Client: The target is TadE-like protein: MVLFFLAALQLGFALHVRNMLIENAVEGARYGARADSTPQLGAARTRELITASLTESYARDVSASVVTEGDAQVVRITVRAPLPILGPFGPSQSLTVSGRAYEEAQ

The starting minibinder is: NPPSPREIMKRLLIPALIILIKTLERQERLRAAGEYEDDDPDGPGDEEALKSMSLAVIKAALAAA

Predicted complex (target, then binder):
Amino acid sequence: MVLFFLAALQLGFALHVRNMLIENAVEGARYGARADSTPQLGAARTRELITASLTESYARDVSASVVTEGDAQVVRITVRAPLPILGPFGPSQSLTVSGRAYEEAQ
Amino acid sequence: NPPSPREIMKRLLIPALIILIKTLERQERLRAAGEYEDDDPDGPGDEEALKSMSLAVIKAALAAA
């Protein structure tokens, strides 16, 4: 019973962190995709949001790029962060997620 | 008259499981929205691994209750 409790807390926290990174990356991508913004400002927004909602340690590796999908340009914000709980579990020691948003017409 | 250790663990375990289930549901909504991608070649399947382990823990905890 104690083992299940600890496992549930650890996995719940890991998933929560991952979802927060995703949400902040998507928000940063939307911010950077605005006509009055740049992808780099989107990455800065994502770093700010991660620091405010989690800790600065999860905001150390945030990058921005612009990719072309068909006839549209997409702002992509990529976050790489350490896996918060799973020494014996995770297939890797880091989480990588990317948020994406279509660039606004200018 | 303090509650038994088993009762204390149930009072803590149930909310923890609910949070885990809600977090999994949140992840599925984000995945369905298509606004993100898991594109780390060094960590392929991290999302699936976390989901699989979470479901296994939920199933095992419910069977033990």

Consultant: All structures and outcomes here are computed predictions rather than measurements, and real binding may differ.

Client: What does the binder edit L13T do?

Consultant: It comes out behind the starting design in the prediction. L13, on the binder's first helix, rests against the target's F4 and F5, and with threonine the binder has no reliable placement. A short, polar side chain probably covers those aromatic rings poorly.

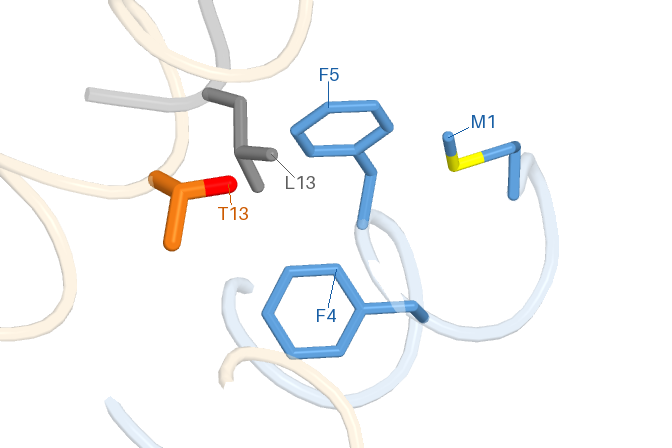
L13T is shown with the old side chain in gray, the new one in orange, and target M1, F4 and F5 in blue. Here and below, any dashes link polar atoms that lie close in one sampled model; the text follows the consensus of the predictions, so the two can differ.

Client: And L12I, next door?

Consultant: Predicted affinity is lower. L12 lies against target F5, and the variant's binding mode is uncertain. Isoleucine is just as greasy but branches nearer the backbone, which suggests that shape matters here.

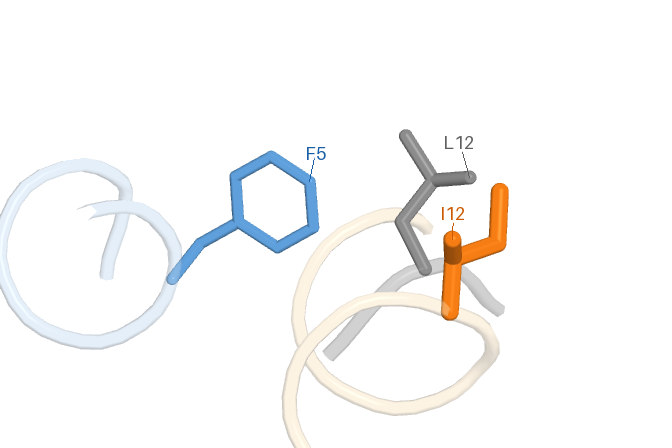
L12I is overlaid on the earlier design's pose beside target F5.

Client: What about G34W, in a loop?

Consultant: It is predicted to be damaging. G34 has no steady target contact, and the variant is not placed with confidence, so contacts offer no explanation. The loop may need glycine's flexibility or small size.

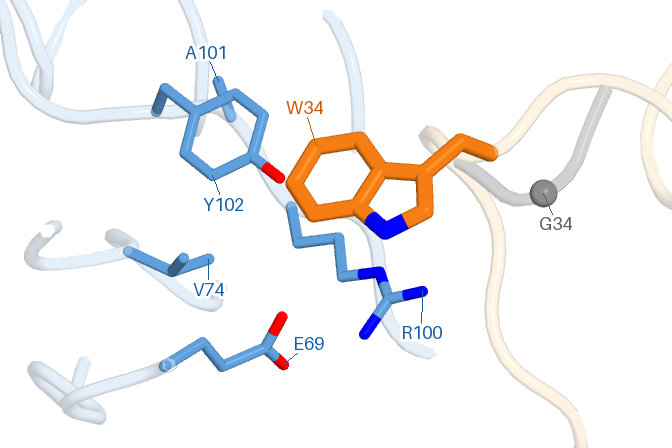
G34W appears with target E69, V74, R100, A101 and Y102.

Client: How does Y36E fare on the binder's strand?

Consultant: It is expected to reduce affinity. The tyrosine covers target I22, whereas glutamate leaves the complex poorly defined. A charged group is probably a poor substitute for a ring against this hydrophobic side chain.

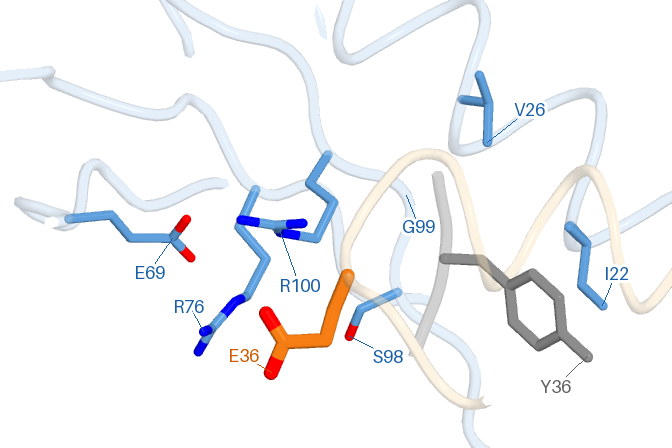
Y36E is overlaid on the earlier pose among target I22, V26, E69, R76, S98, G99 and R100.

Client: What happens with L20A, in the first helix?

Consultant: This step comes out behind in the prediction. L20 reaches target A8 and L11, and with alanine no dependable arrangement emerges. A methyl group is probably too short to span the gap between the helices.

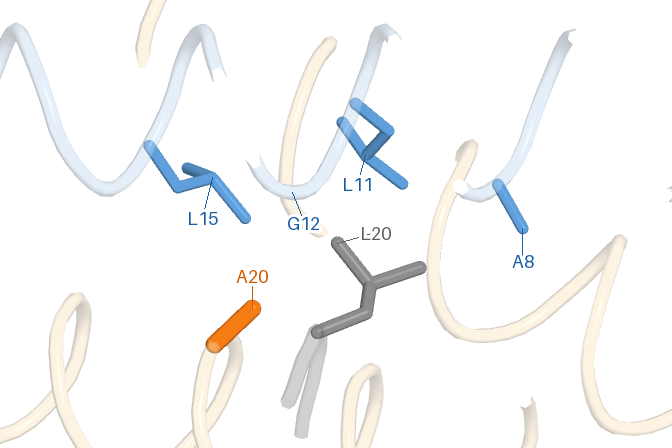
L20A faces target A8, L11, G12 and L15.

Client: And D46S, in the loop before the second helix?

Consultant: It is expected to enhance affinity, and this variant replaces the start as the incumbent. D46 hydrogen-bonds to target S92 and touches L95, while serine only grazes target R18. Elsewhere, binder D39 gains a backbone hydrogen bond with target T96, and binder P44 meets target Q93. Giving up the aspartate's contacts may let this acidic loop settle better along the target's strand.

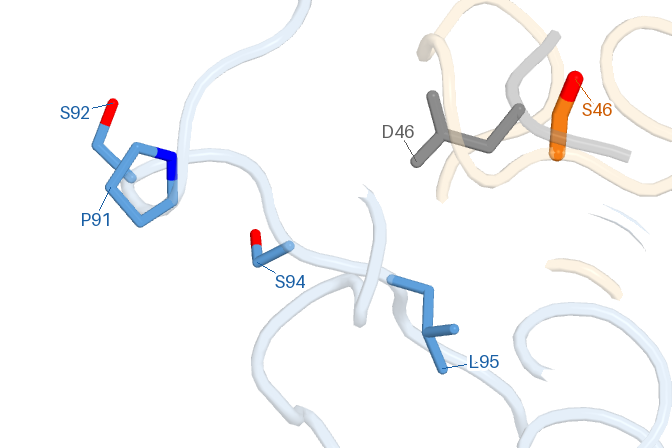
D46S is shown near target P91, S92, S94 and L95.

Client: What does Q27M do in the first helix?

Consultant: Predicted affinity is about the same, so the incumbent stays. Glutamine brushes target R18 and N19, and methionine adds only a glancing touch on L15. Binder G45 loses its backbone hydrogen bond to target R18, with no evident net cost.

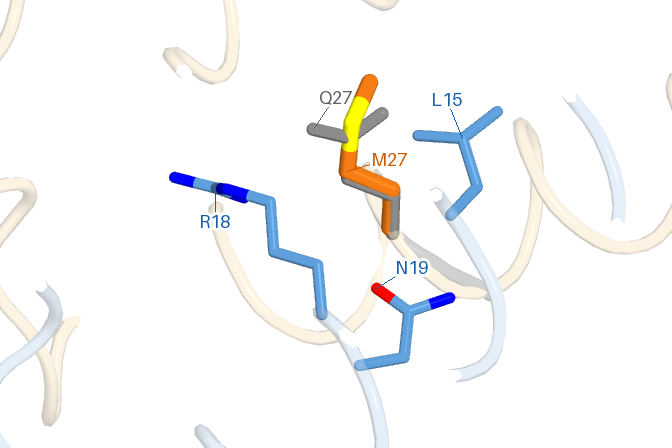
Q27M sits beside target L15, R18 and N19.

Client: How about E37I, on the strand?

Consultant: It is predicted to be tolerated, without a gain, and is not kept. Isoleucine gives up salt bridges to target R76 and R100 but also removes a negative charge near target E69, so the effects may cancel. The backbone hydrogen bond with target S98 and the packing against R100 both survive.

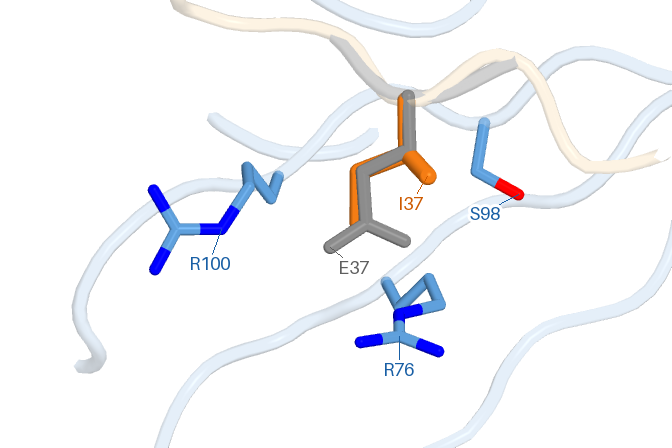
E37I appears with target R76, S98 and R100.

Client: And A61L, in the second helix?

Consultant: The prediction puts it behind the incumbent. A61 nestles against target F4, and with leucine the binder's position becomes doubtful. There may be room for only a small side chain.

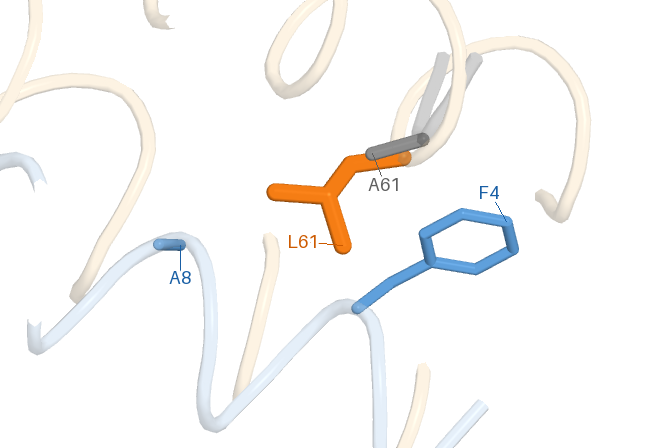
A61L is shown beside target F4 and A8.

Client: What comes of L30Y, late in the first helix?

Consultant: Lower affinity is predicted. L30 fits against target N19, I22 and E23, while the tyrosine variant finds no convincing fit. Its longer, rigid ring may not suit the space that leucine fills.

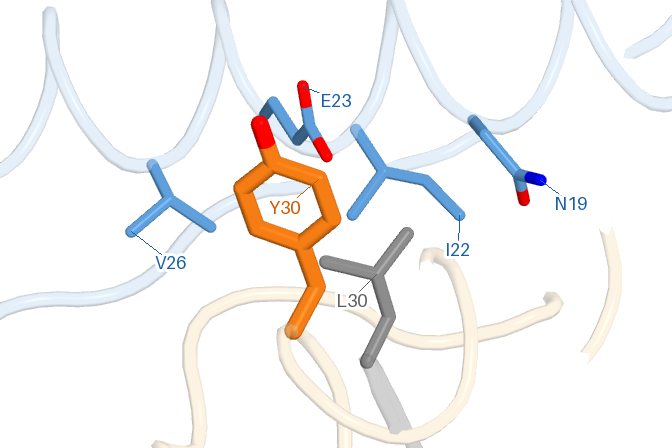
L30Y is overlaid on the earlier pose near target N19, I22, E23 and V26.

Client: Back at position 20, what about L20H?

Consultant: It comes out level in the prediction, and the incumbent keeps leucine. Histidine retains target L11 and trades A8 for G12 and L15. Contacts shift along the helix: binder M9 exchanges target V2 and F5 for F4, and binder L12 loses F5. Meanwhile binder L17 reaches target A8, and binder Q27 hydrogen-bonds to target N19. Taken with L20A, this suggests that the position needs bulk more than leucine specifically.

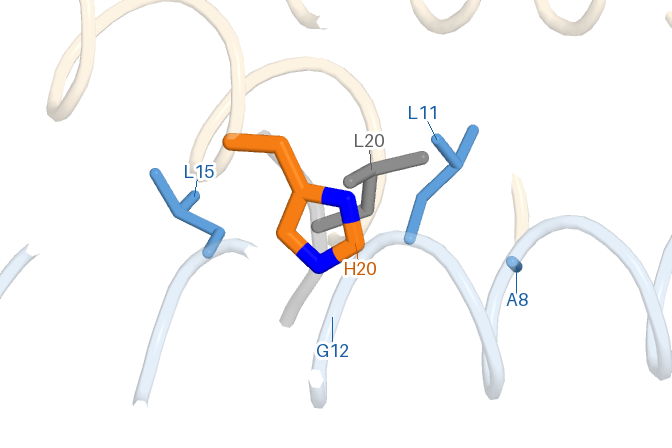
L20H faces target A8, L11, G12 and L15.

Client: How does S54F do in the second helix?

Consultant: This edit is predicted to be damaging. Serine only skims target L11 and L15, and phenylalanine leaves the docking uncertain. Although those neighbors are hydrophobic, a large ring may crowd them.

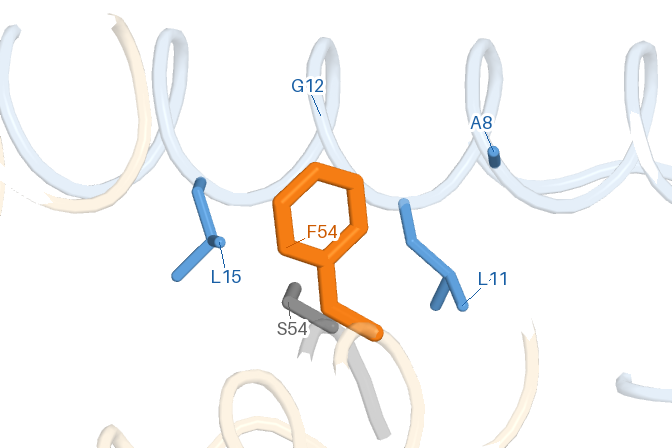
S54F appears with target A8, L11, G12 and L15.

Client: And A65I, at the binder's C-terminus?

Consultant: It comes out far ahead in the prediction and joins D46S in the incumbent. Alanine makes only faint contact with target M1, and isoleucine has no consistent target partner, so the contacts do not explain this large gain. An effect on the binder's own packing is possible, but that is conjecture.

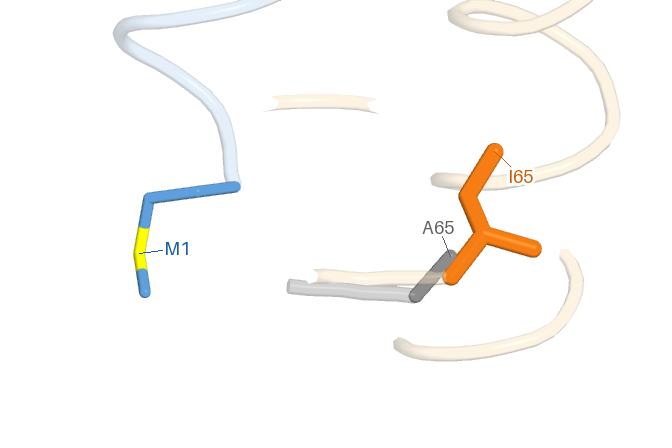
A65I is shown with target M1.

Client: What does L13T do on this incumbent?

Consultant: Predicted affinity is again lower. This time threonine has a modelled contact, with target M1, but leucine's contacts with F4 and F5 are gone. That supports the inference that these rings need a larger hydrophobic partner.

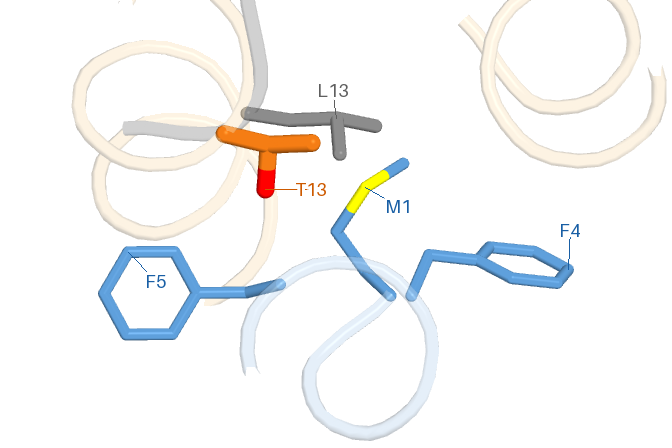
L13T sits near target M1, F4 and F5.

Client: What about T23Q, in the first helix?

Consultant: It is predicted to be advantageous and is carried forward. Glutamine preserves threonine's packing against target L15 and H16 and its backbone hydrogen bond to N19, then adds another hydrogen bond to N19. The longer amide side chain probably helps by reaching a polar partner without sacrificing existing contacts.

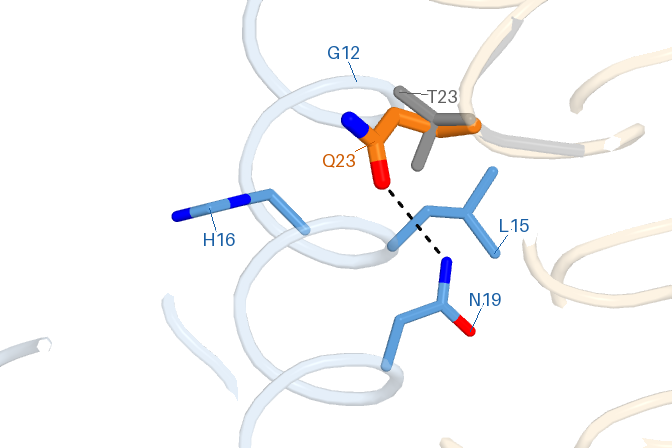
T23Q appears with target G12, L15, H16 and N19.

Client: And E47R, where the second helix begins?

Consultant: This step is expected to reduce affinity. Both side chains make only marginal contact with target R18, and the variant falls behind even though binder Q27 and Y36 gain hydrogen bonds to that arginine. Placing a positive charge near another may outweigh those bonds.

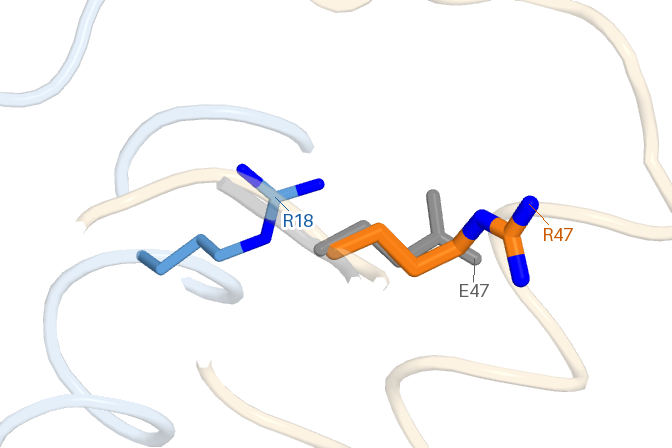
E47R is shown beside target R18.

Client: How does the loop edit G45Y fare?

Consultant: It comes out behind in the prediction. Tyrosine lies against target L83, L86 and Q93, but glycine's backbone hydrogen bond to target R18 disappears. Since Q27M loses that bond without a net penalty, the likelier cause is that tyrosine disturbs a loop shape that glycine allows.

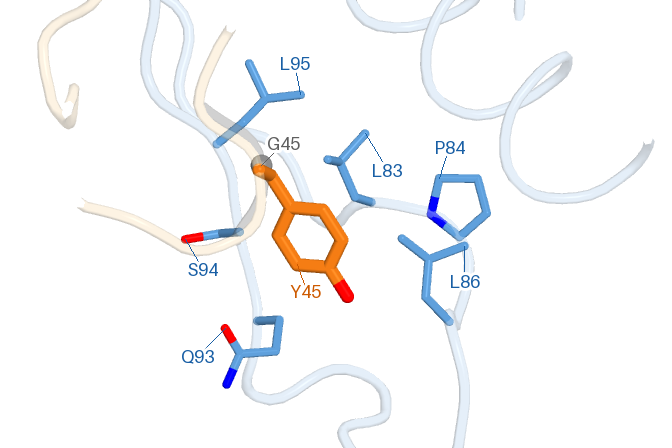
G45Y appears among target L83, P84, L86, Q93, S94 and L95.

Client: Which design is best overall?

Consultant: The one carrying D46S, A65I and T23Q, which comes out far ahead of the start in the prediction and has a confidently modelled interface. Its sequence is: NPPSPREIMKRLLIPALIILIKQLERQERLRAAGEYEDDDPDGPGSEEALKSMSLAVIKAALAAI

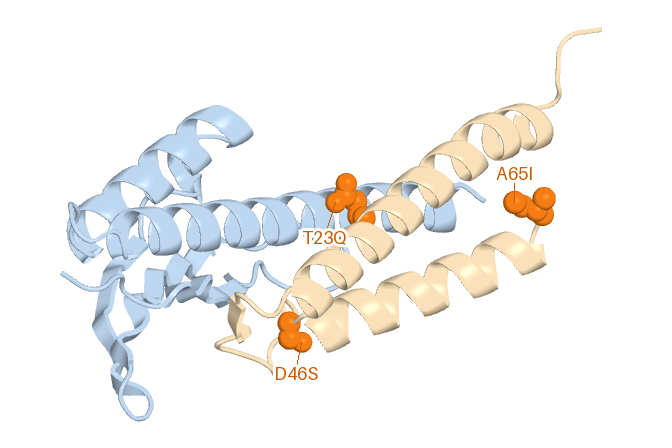
The whole final complex shows the target in pale blue and the binder in pale orange, with side chains that differ from the start as orange spheres.

Client: What does this target want from a binder?

Consultant: The predictions favor closely fitted hydrophobic side chains along the target's helix. Binder M9, L12, L13 and A16 gather around target F5, with leucine preferred at 12 and 13, while the small A60, A61 and A64 lie against target F4. Binder L20, L24, L50, M53 and V57 cover the target from A7 to L15, and position 20 accepts histidine as well as leucine. Target I22 is best served by binder L30 and Y36.

Where the target turns polar, the predictions favor matching partners: binder Q23 for target N19, R26 for target E23, and the acidic E35 and D38 for target R30 and R18, respectively. Binder positions 35, 37 and 39 pair through their backbones with target R100, S98 and T96, and the charge at 37 appears dispensable. Serine at 46 and isoleucine at 65 are favored despite having little direct contact.

They disfavor shrinking binder positions 13 or 20, adding bulk at 30, 54 or 61, replacing glycine at 34 or 45 with an aromatic residue, and putting glutamate at 36 or arginine at 47.